The target was a response regulator receiver from Chloroflexaceae.

Target sequence: MADSDILLIEDSPSQALNFRLMLERAGYQVQVAPDGLTGWRTARTQLPRMILLDIDLPALDGFQVLSRLKRDQQTRNIPVVMLTHRDRIDSVQRALDLGANDYLFKDDVPYELLNVVSQILALSGQE

Starting nanobody, numbered sequentially along the chain: EVQLVESGGGLVQAGGSLRLSCVASGITLSDSVVAWYRQPPGNERDWVATIVDGSTNYADSVKGRFTVSRDNAKNTLYLQMNSLEPEDTATYYCWDGDDDIWGQGTLVTVSS

A model of the two together, with the target as the first chain:
Amino acid sequence: MADSDILLIEDSPSQALNFRLMLERAGYQVQVAPDGLTGWRTARTQLPRMILLDIDLPALDGFQVLSRLKRDQQTRNIPVVMLTHRDRIDSVQRALDLGANDYLFKDDVPYELLNVVSQILALSGQE
Amino acid sequence: EVQLVESGGGLVQAGGSLRLSCVASGITLSDSVVAWYRQPPGNERDWVATIVDGSTNYADSVKGRFTVSRDNAKNTLYLQMNSLEPEDTATYYCWDGDDDIWGQGTLVTVSS
């Protein structure tokens, strides 16, 4: 059983703290992984209800993490929302092709993060 | 059962080179996320390099000096370490991410 609602995989400590605080204030339990290898391992062992995944990660980049999560029967049904910058908009289609459930531009986070999270978790609860 | 055995460590002068090997049994390395980590004396284990799906990634501190590679016929992962610095002194570990298995490590000491 997962002890957290959301696994946030983000290598910037300041961005990770900001996103975590927004989510925790909304009542979600959040676990943070600071790189792709740690994030991938954590997702497989904790089986969170959803994953917020930065594309630009050290060790194992966000596309590699996404691809591995969606190949593995234990994790492929965990919804993944990709976090990206607008200058990486060409990466959005690749993320969707690899099985990401949605994406969010980081500059939209203050306005859209909670809406996206609540929508994704509502759909997971229907399964 | 999965087992990883590192070898190739030793004492080397600054500016020198070493090649580390990690021989795997019980898995096929070509299918796995495989990485090198290192643990400097008195410090935590740090990521060094990853190889997955033919792609390689390196920590900034080793980029341009270290090369990870894989020999699928021998089921062996290699780490070629060039231009070694005293800061590279550490125990080096091979890790299989798919099974979360670590080797026992091989010690590299770089003297100034």

Every structure and every effect on binding described here came from computation, not experiment.

With p.Thr50Glu/p.Asp98Lys in place, the binder was predicted to underperform the starting design, the initial reference. In the binder, Thr50 had hydrogen-bonded to the backbone of target Ala59, while Asp98 had packed against target Trp40 and formed a salt bridge with target Arg68. The variant could not be placed reliably. Lysine may have repelled that arginine, but neither replacement was tested alone.

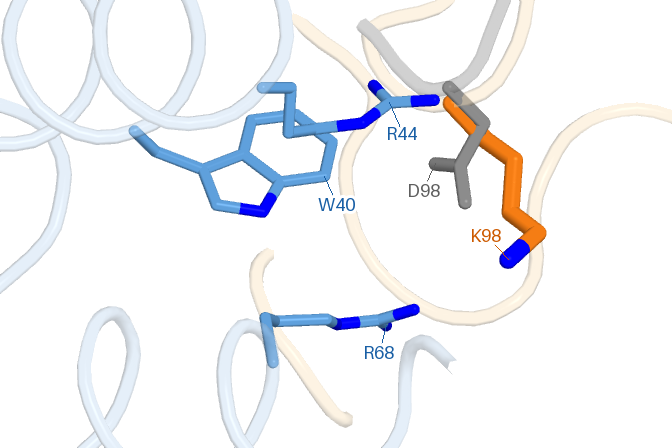
Replacement p.Asp98Lys overlaid on the reference pose, with the old side chain gray, the new one orange, and target Trp40, Arg44 and Arg68 blue. These views use one predicted model apiece and draw its polar contacts as dashes; the discussion ignores those that don't recur across predictions.

In simulations of the complex, the p.Trp95Leu variant was predicted to bind more favorably than the reference. This CDR3 tryptophan had rested against target Leu37, Trp40 and Arg41. Leucine gave up Trp40, which gained a hydrogen bond from binder Asp98. Binder Asn57 also gained a bond to the target's Ala59 backbone, though binder Gly97 lost its bond to target Arg44. The smaller side chain perhaps let its neighbors settle better. This design became the reference.

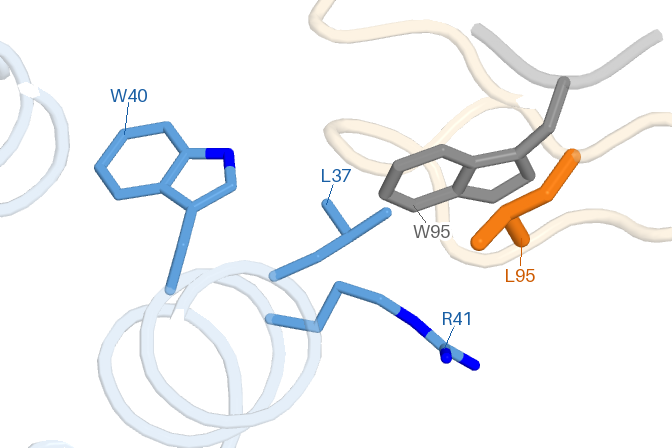
Replacement p.Trp95Leu beside target Leu37, Trp40 and Arg41.

The p.Val33Asp/p.Asp53Lys variant lost a great deal of predicted affinity. Val33 in CDR1 had touched target Leu37, Leu60 and Arg68, and Asp53 in CDR2 had paired with target Arg68 and Arg71. No dependable binding geometry emerged. Burying a carboxylate among leucines and pointing a lysine at arginines could both have been costly.

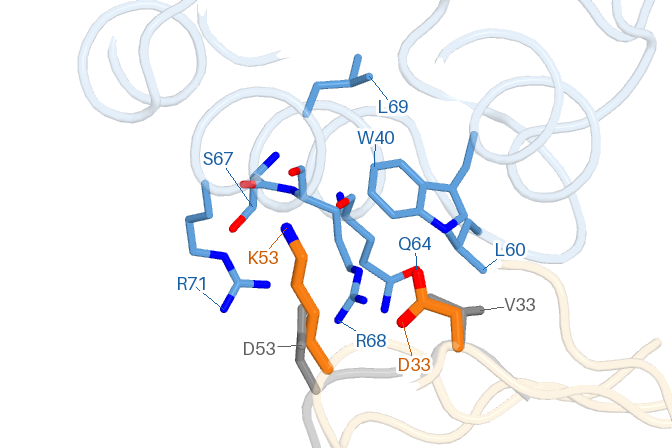
Replacements p.Val33Asp/p.Asp53Lys overlaid on the reference pose, near target Trp40, Leu60, Arg68 and Arg71.

For p.Asp53Asn/p.Asp98Glu, computed affinity fell relative to the reference. Binder Glu98 kept the aspartate's contacts except the hydrogen bond to target Trp40. Neutral Asn53, however, lost the salt bridges to target Arg68 and Arg71, and binder Asp31 and Val33 also let go of Arg68. The missing charge seemed the likelier cause.

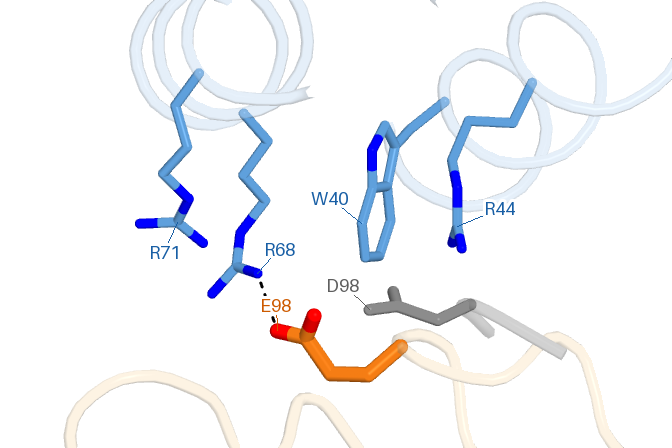
Replacement p.Asp98Glu with target Trp40, Arg44, Arg68 and Arg71.

With p.Asp98Tyr installed, the nanobody was expected to prove a roughly equivalent binder. Tyrosine gave up the salt bridge to target Arg68 and the hydrogen bond to target Trp40, but lay against both Trp40 and target Arg44. Its broad ring plausibly compensated for the lost polar contacts. The reference retained Asp98.

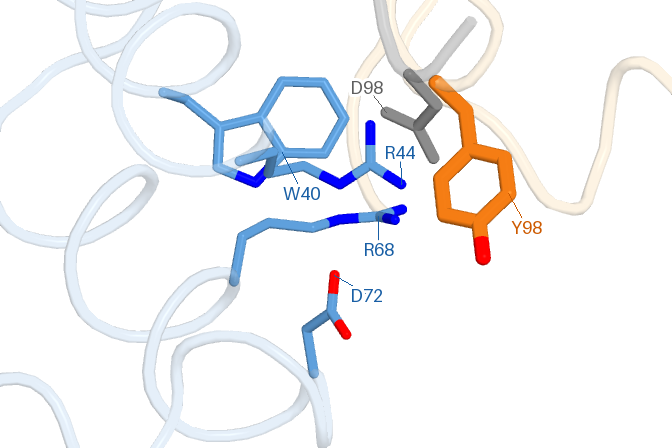
Replacement p.Asp98Tyr with target Trp40, Arg44, Arg68 and Asp72.

The modelled interaction of the p.Asp98Asn variant lost much strength against the reference. Asparagine preserved the hydrogen bonds to target Trp40 and Arg44, but neither packed against Trp40 nor paired with target Arg68. Read alongside tyrosine, this suggested that the charge was dispensable only when extra packing took its place.

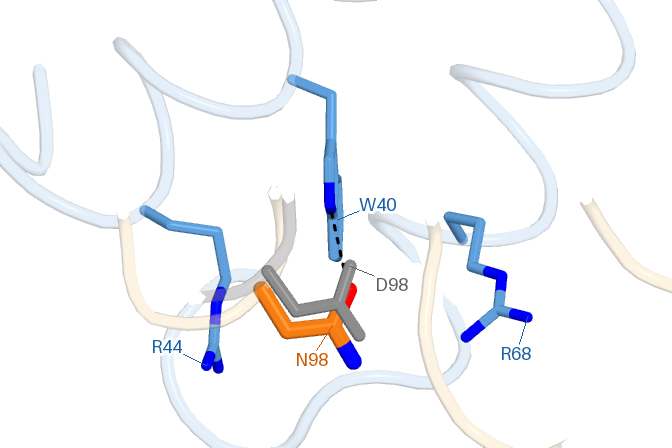
Replacement p.Asp98Asn with target Trp40, Arg44 and Arg68.

With p.Val33Trp/p.Asp100Gln in place, the binder was predicted to fall far short of the reference. Binder Val33 had fitted against target Leu37, Leu60 and Arg68, and Asp100 in CDR3 had formed a salt bridge with target Arg41. The variant's placement was uncertain. Tryptophan may have been too bulky for the valine's space, although this design could not separate the two replacements.

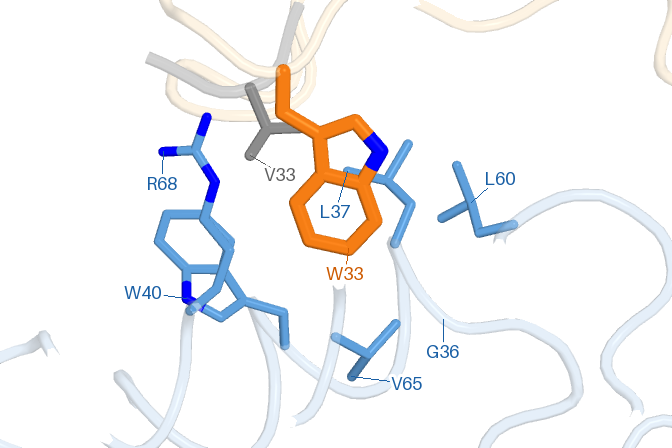
Replacement p.Val33Trp among target Leu37, Trp40, Leu60 and Arg68.

In simulations, p.Asp99Ala/p.Asp100Gln was predicted to bind more favorably than the reference. Binder Asp99 had only grazed target Arg44, and alanine made no lasting contact. Gln100 traded the salt bridge for packing against target Arg41 and hydrogen bonds to its side chain and backbone, while binder Gly97 regained its bond to target Arg44. This fuller engagement may have outweighed contacts lost at binder Val33 and Asp98, and it cast suspicion on Trp33 in the preceding design. Both replacements were carried forward.

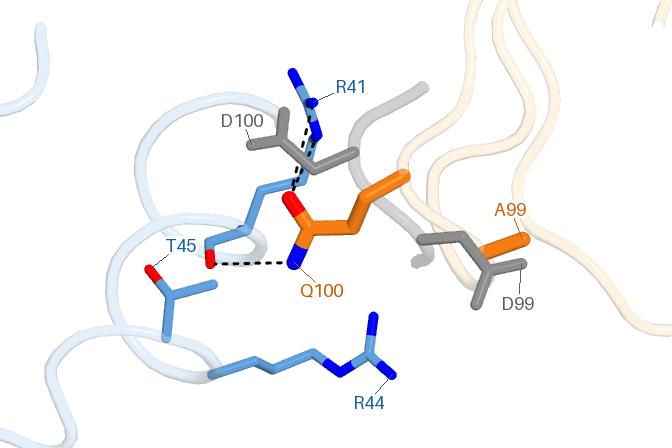
Replacements p.Asp99Ala/p.Asp100Gln with target Arg41, Arg44 and Thr45.

The p.Leu29Phe/p.Ser32Asp variant gained predicted affinity. Neither CDR1 position had steadily touched the target. Afterwards Phe29 still did not, Asp32 only brushed target Arg68, and binder Val33 lost contact with target Leu60. The contacts did not explain the gain, though extra negative charge near the arginine might have helped. This design became the reference.

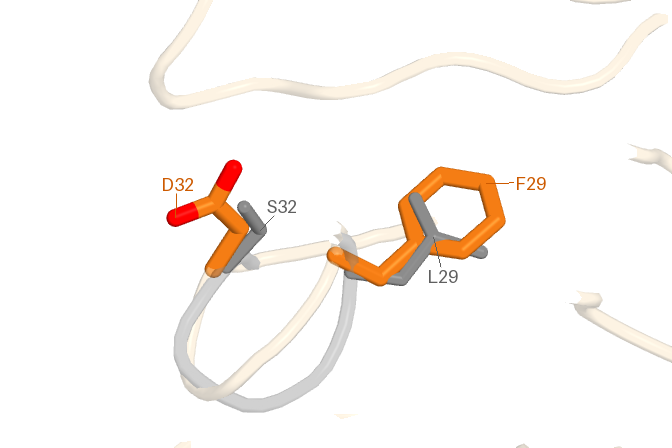
Replacements p.Leu29Phe/p.Ser32Asp, with no target residue near enough to draw.

For p.Asp53Arg/p.Asn57Asp, computed affinity fell steeply. In CDR2, Asp53 had paired with target Arg68 and Arg71, and Asn57 had hydrogen-bonded to target Gln64 and the Ala59 backbone. No trustworthy pose was found. Arginine presumably faced like charges, while aspartate lacked the amide's ability to donate a hydrogen bond.

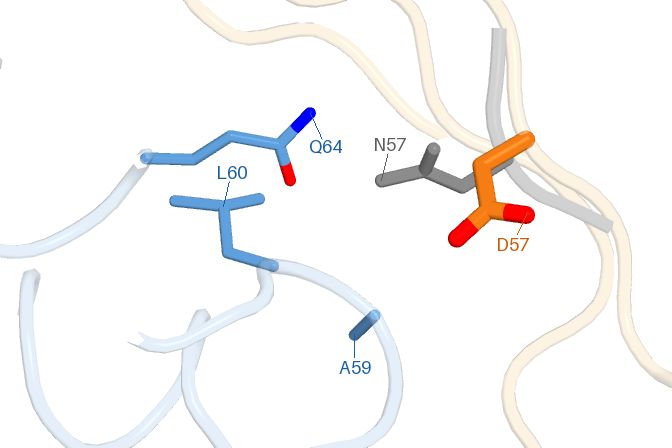
Replacement p.Asn57Asp overlaid on the reference pose, near target Ala59, Leu60 and Gln64.

With p.Asn57Tyr/p.Gln100Asp installed, the nanobody was expected to be a far inferior binder. Tyr57 lost the hydrogen bonds to target Ala59 and Gln64. Asp100 recovered its salt bridge to target Arg41 at the expense of glutamine's packing and hydrogen bonds, and binder Val33 slipped off target Trp40 and Arg68. Removing either amide could have contributed.

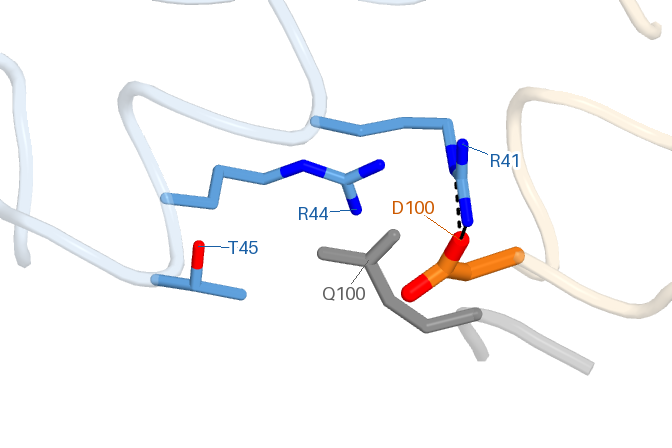
Replacement p.Gln100Asp with target Arg41, Arg44 and Thr45.

In the simulated complex, p.Ser55Leu/p.Leu95Tyr was computed to bind much less favorably than the reference. Ser55 in CDR2 had scarcely reached target Gln64, and leucine found no stable partner. Tyr95 held target Leu37 but lost target Arg41, whose hydrogen bonds with binder Gln100 also disappeared. As with the original tryptophan, an aromatic ring seemed to fit less well than leucine, though position 55 could not be excluded.

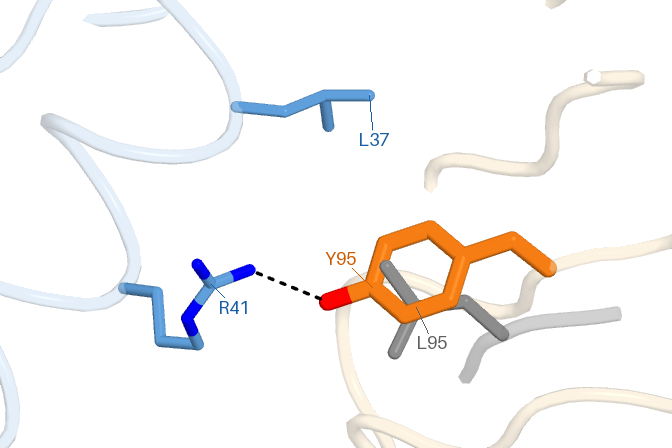
Replacement p.Leu95Tyr beside target Leu37 and Arg41.

The p.Asp31Ser/p.Val33Arg variant suffered a large loss of predicted affinity. Binder Asp31 had made a backbone hydrogen bond to target Arg68, and Val33 had nestled against that arginine and target Trp40. The model settled on no clear arrangement. Serine could in principle keep a backbone bond, so the long, positive Arg33 was the stronger suspect.

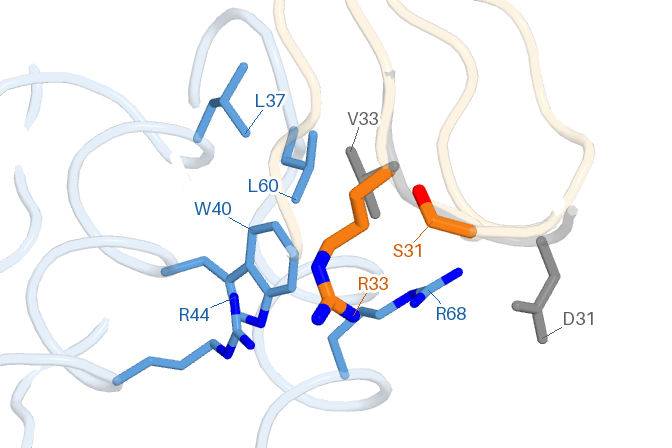
Replacements p.Asp31Ser/p.Val33Arg overlaid on the reference pose, near target Leu37, Trp40, Arg44, Leu60 and Arg68.

For p.Asp98Ser, modelled affinity dropped far below the reference. Serine kept only the backbone hydrogen bond to target Arg44, losing target Trp40 and Arg68, and binder Asp53 parted from target Arg71. A new salt bridge from binder Asp32 to Arg68 evidently did not compensate. Like asparagine, serine offered neither charge nor packing.

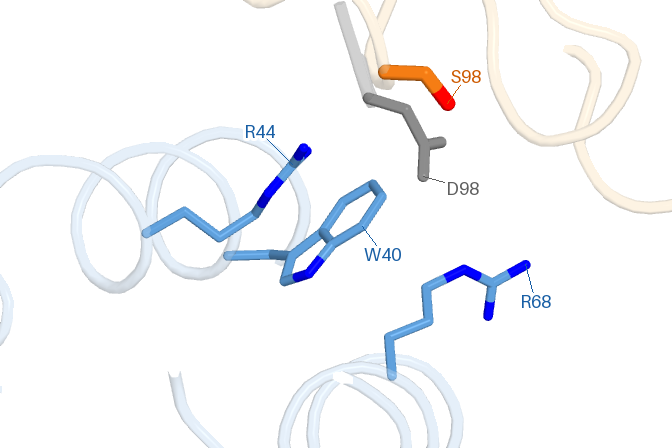
Replacement p.Asp98Ser with target Trp40, Arg44 and Arg68.

With p.Asp53Pro/p.Ser55Ala installed, the nanobody was predicted to be a much poorer binder. Proline exchanged the salt bridges for a glancing contact with target Arg68, and Ala55 had no steady partner. Binder Val52 and Asn57 both lost target Gln64, suggesting that the pair disturbed the CDR2 loop besides removing a charge.

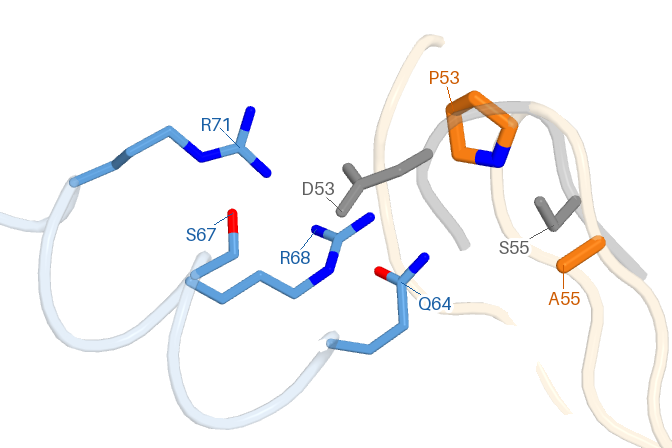
Replacements p.Asp53Pro/p.Ser55Ala with target Gln64, Ser67, Arg68 and Arg71.

The computed interaction of the p.Ala99Glu variant lost strength against the reference. Neither side chain at this CDR3 position consistently touched the target, and binder Gln100 even gained a hydrogen bond to target Thr45. The contacts left the decline unexplained.

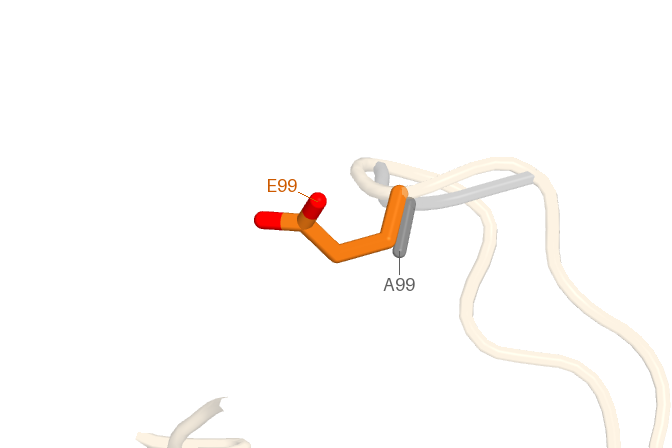
Replacement p.Ala99Glu, with no target residue within drawing range.

With p.Thr50Val/p.Val52Leu in place, the binder was predicted to underperform the reference by a wide margin. Lacking threonine's hydroxyl, Val50 leaned on target Ala59 without bonding to its backbone. Leu52 reached beyond target Gln64 to Leu60 and Arg68, while binder Gln100 lost part of its hold on target Arg41. The added nonpolar contact apparently could not repay these losses.

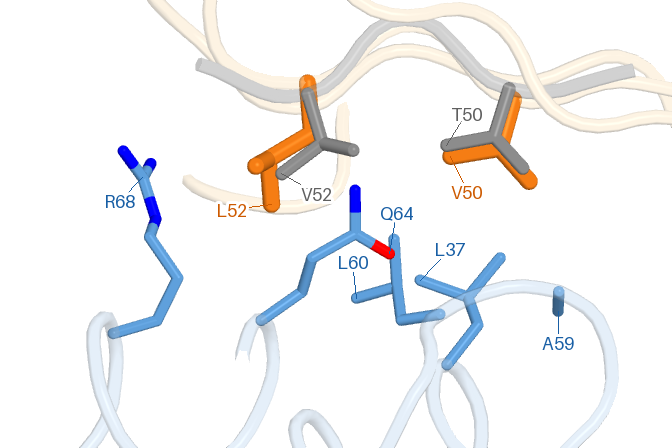
Replacements p.Thr50Val/p.Val52Leu with target Leu37, Ala59, Leu60, Gln64 and Arg68.

In simulations, p.Asp53Glu/p.Gly97Leu was predicted to bind far less favorably than the reference. Binder Asp53 had bridged target Arg68 and Arg71, and Gly97 had made a backbone hydrogen bond to target Arg44. The variant had no well-defined position. Because glutamate preserved the charge, crowding or strain from leucine in CDR3 was plausible, though the longer acid might also have fitted poorly.

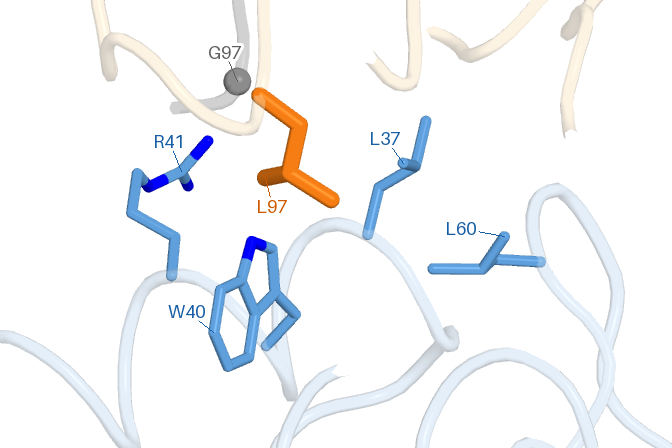
Replacement p.Gly97Leu near target Leu37, Trp40, Arg41 and Leu60.

The best design overall carried p.Leu29Phe/p.Ser32Asp/p.Trp95Leu/p.Asp99Ala/p.Asp100Gln. It had a confidently modelled interface and was predicted to bind far better than the starting nanobody.

Its sequence: EVQLVESGGGLVQAGGSLRLSCVASGITFSDDVVAWYRQPPGNERDWVATIVDGSTNYADSVKGRFTVSRDNAKNTLYLQMNSLEPEDTATYYCLDGDAQIWGQGTLVTVSS

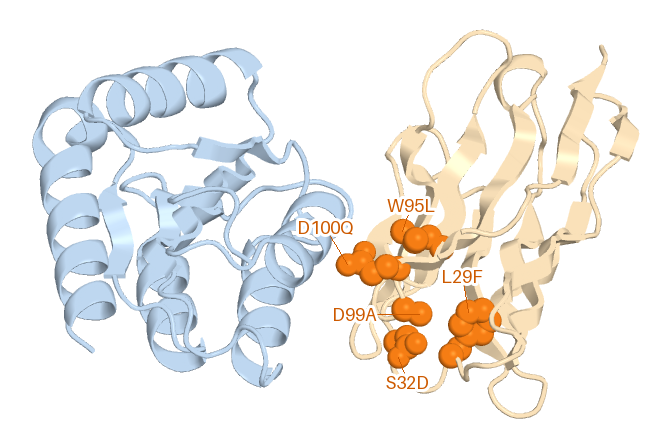
The whole final complex, with the target pale blue, the binder pale orange and the side chains differing from the start as orange spheres.

The predictions favored a binder that met the target's arginines with well-placed acids: Asp53 facing target Arg68 and Arg71, and Asp98 against target Arg68 and Trp40, where tyrosine served about equally. At target Arg41 they favored the aliphatic Leu95 and the neutral amide of Gln100, accompanied by Ala99. Binder Phe29 and Asp32 helped as a pair, for unclear reasons.

The favored interface also kept a compact, nonpolar Val33, a glycine at 97, and hydrogen-bonding Thr50 and Asn57 along the target's Ala59 backbone, although these preferences were inferred from paired replacements. Framework Tyr37 and Trp47, never varied, covered target Leu37, Pro58 and Ala59.

The predictions disfavored designs with positive charges facing target Arg68, bulk or charge at binder position 33, small neutral residues at 98, aromatic rings at 95, glutamate at 99, or a CDR2 stripped of its polar contacts.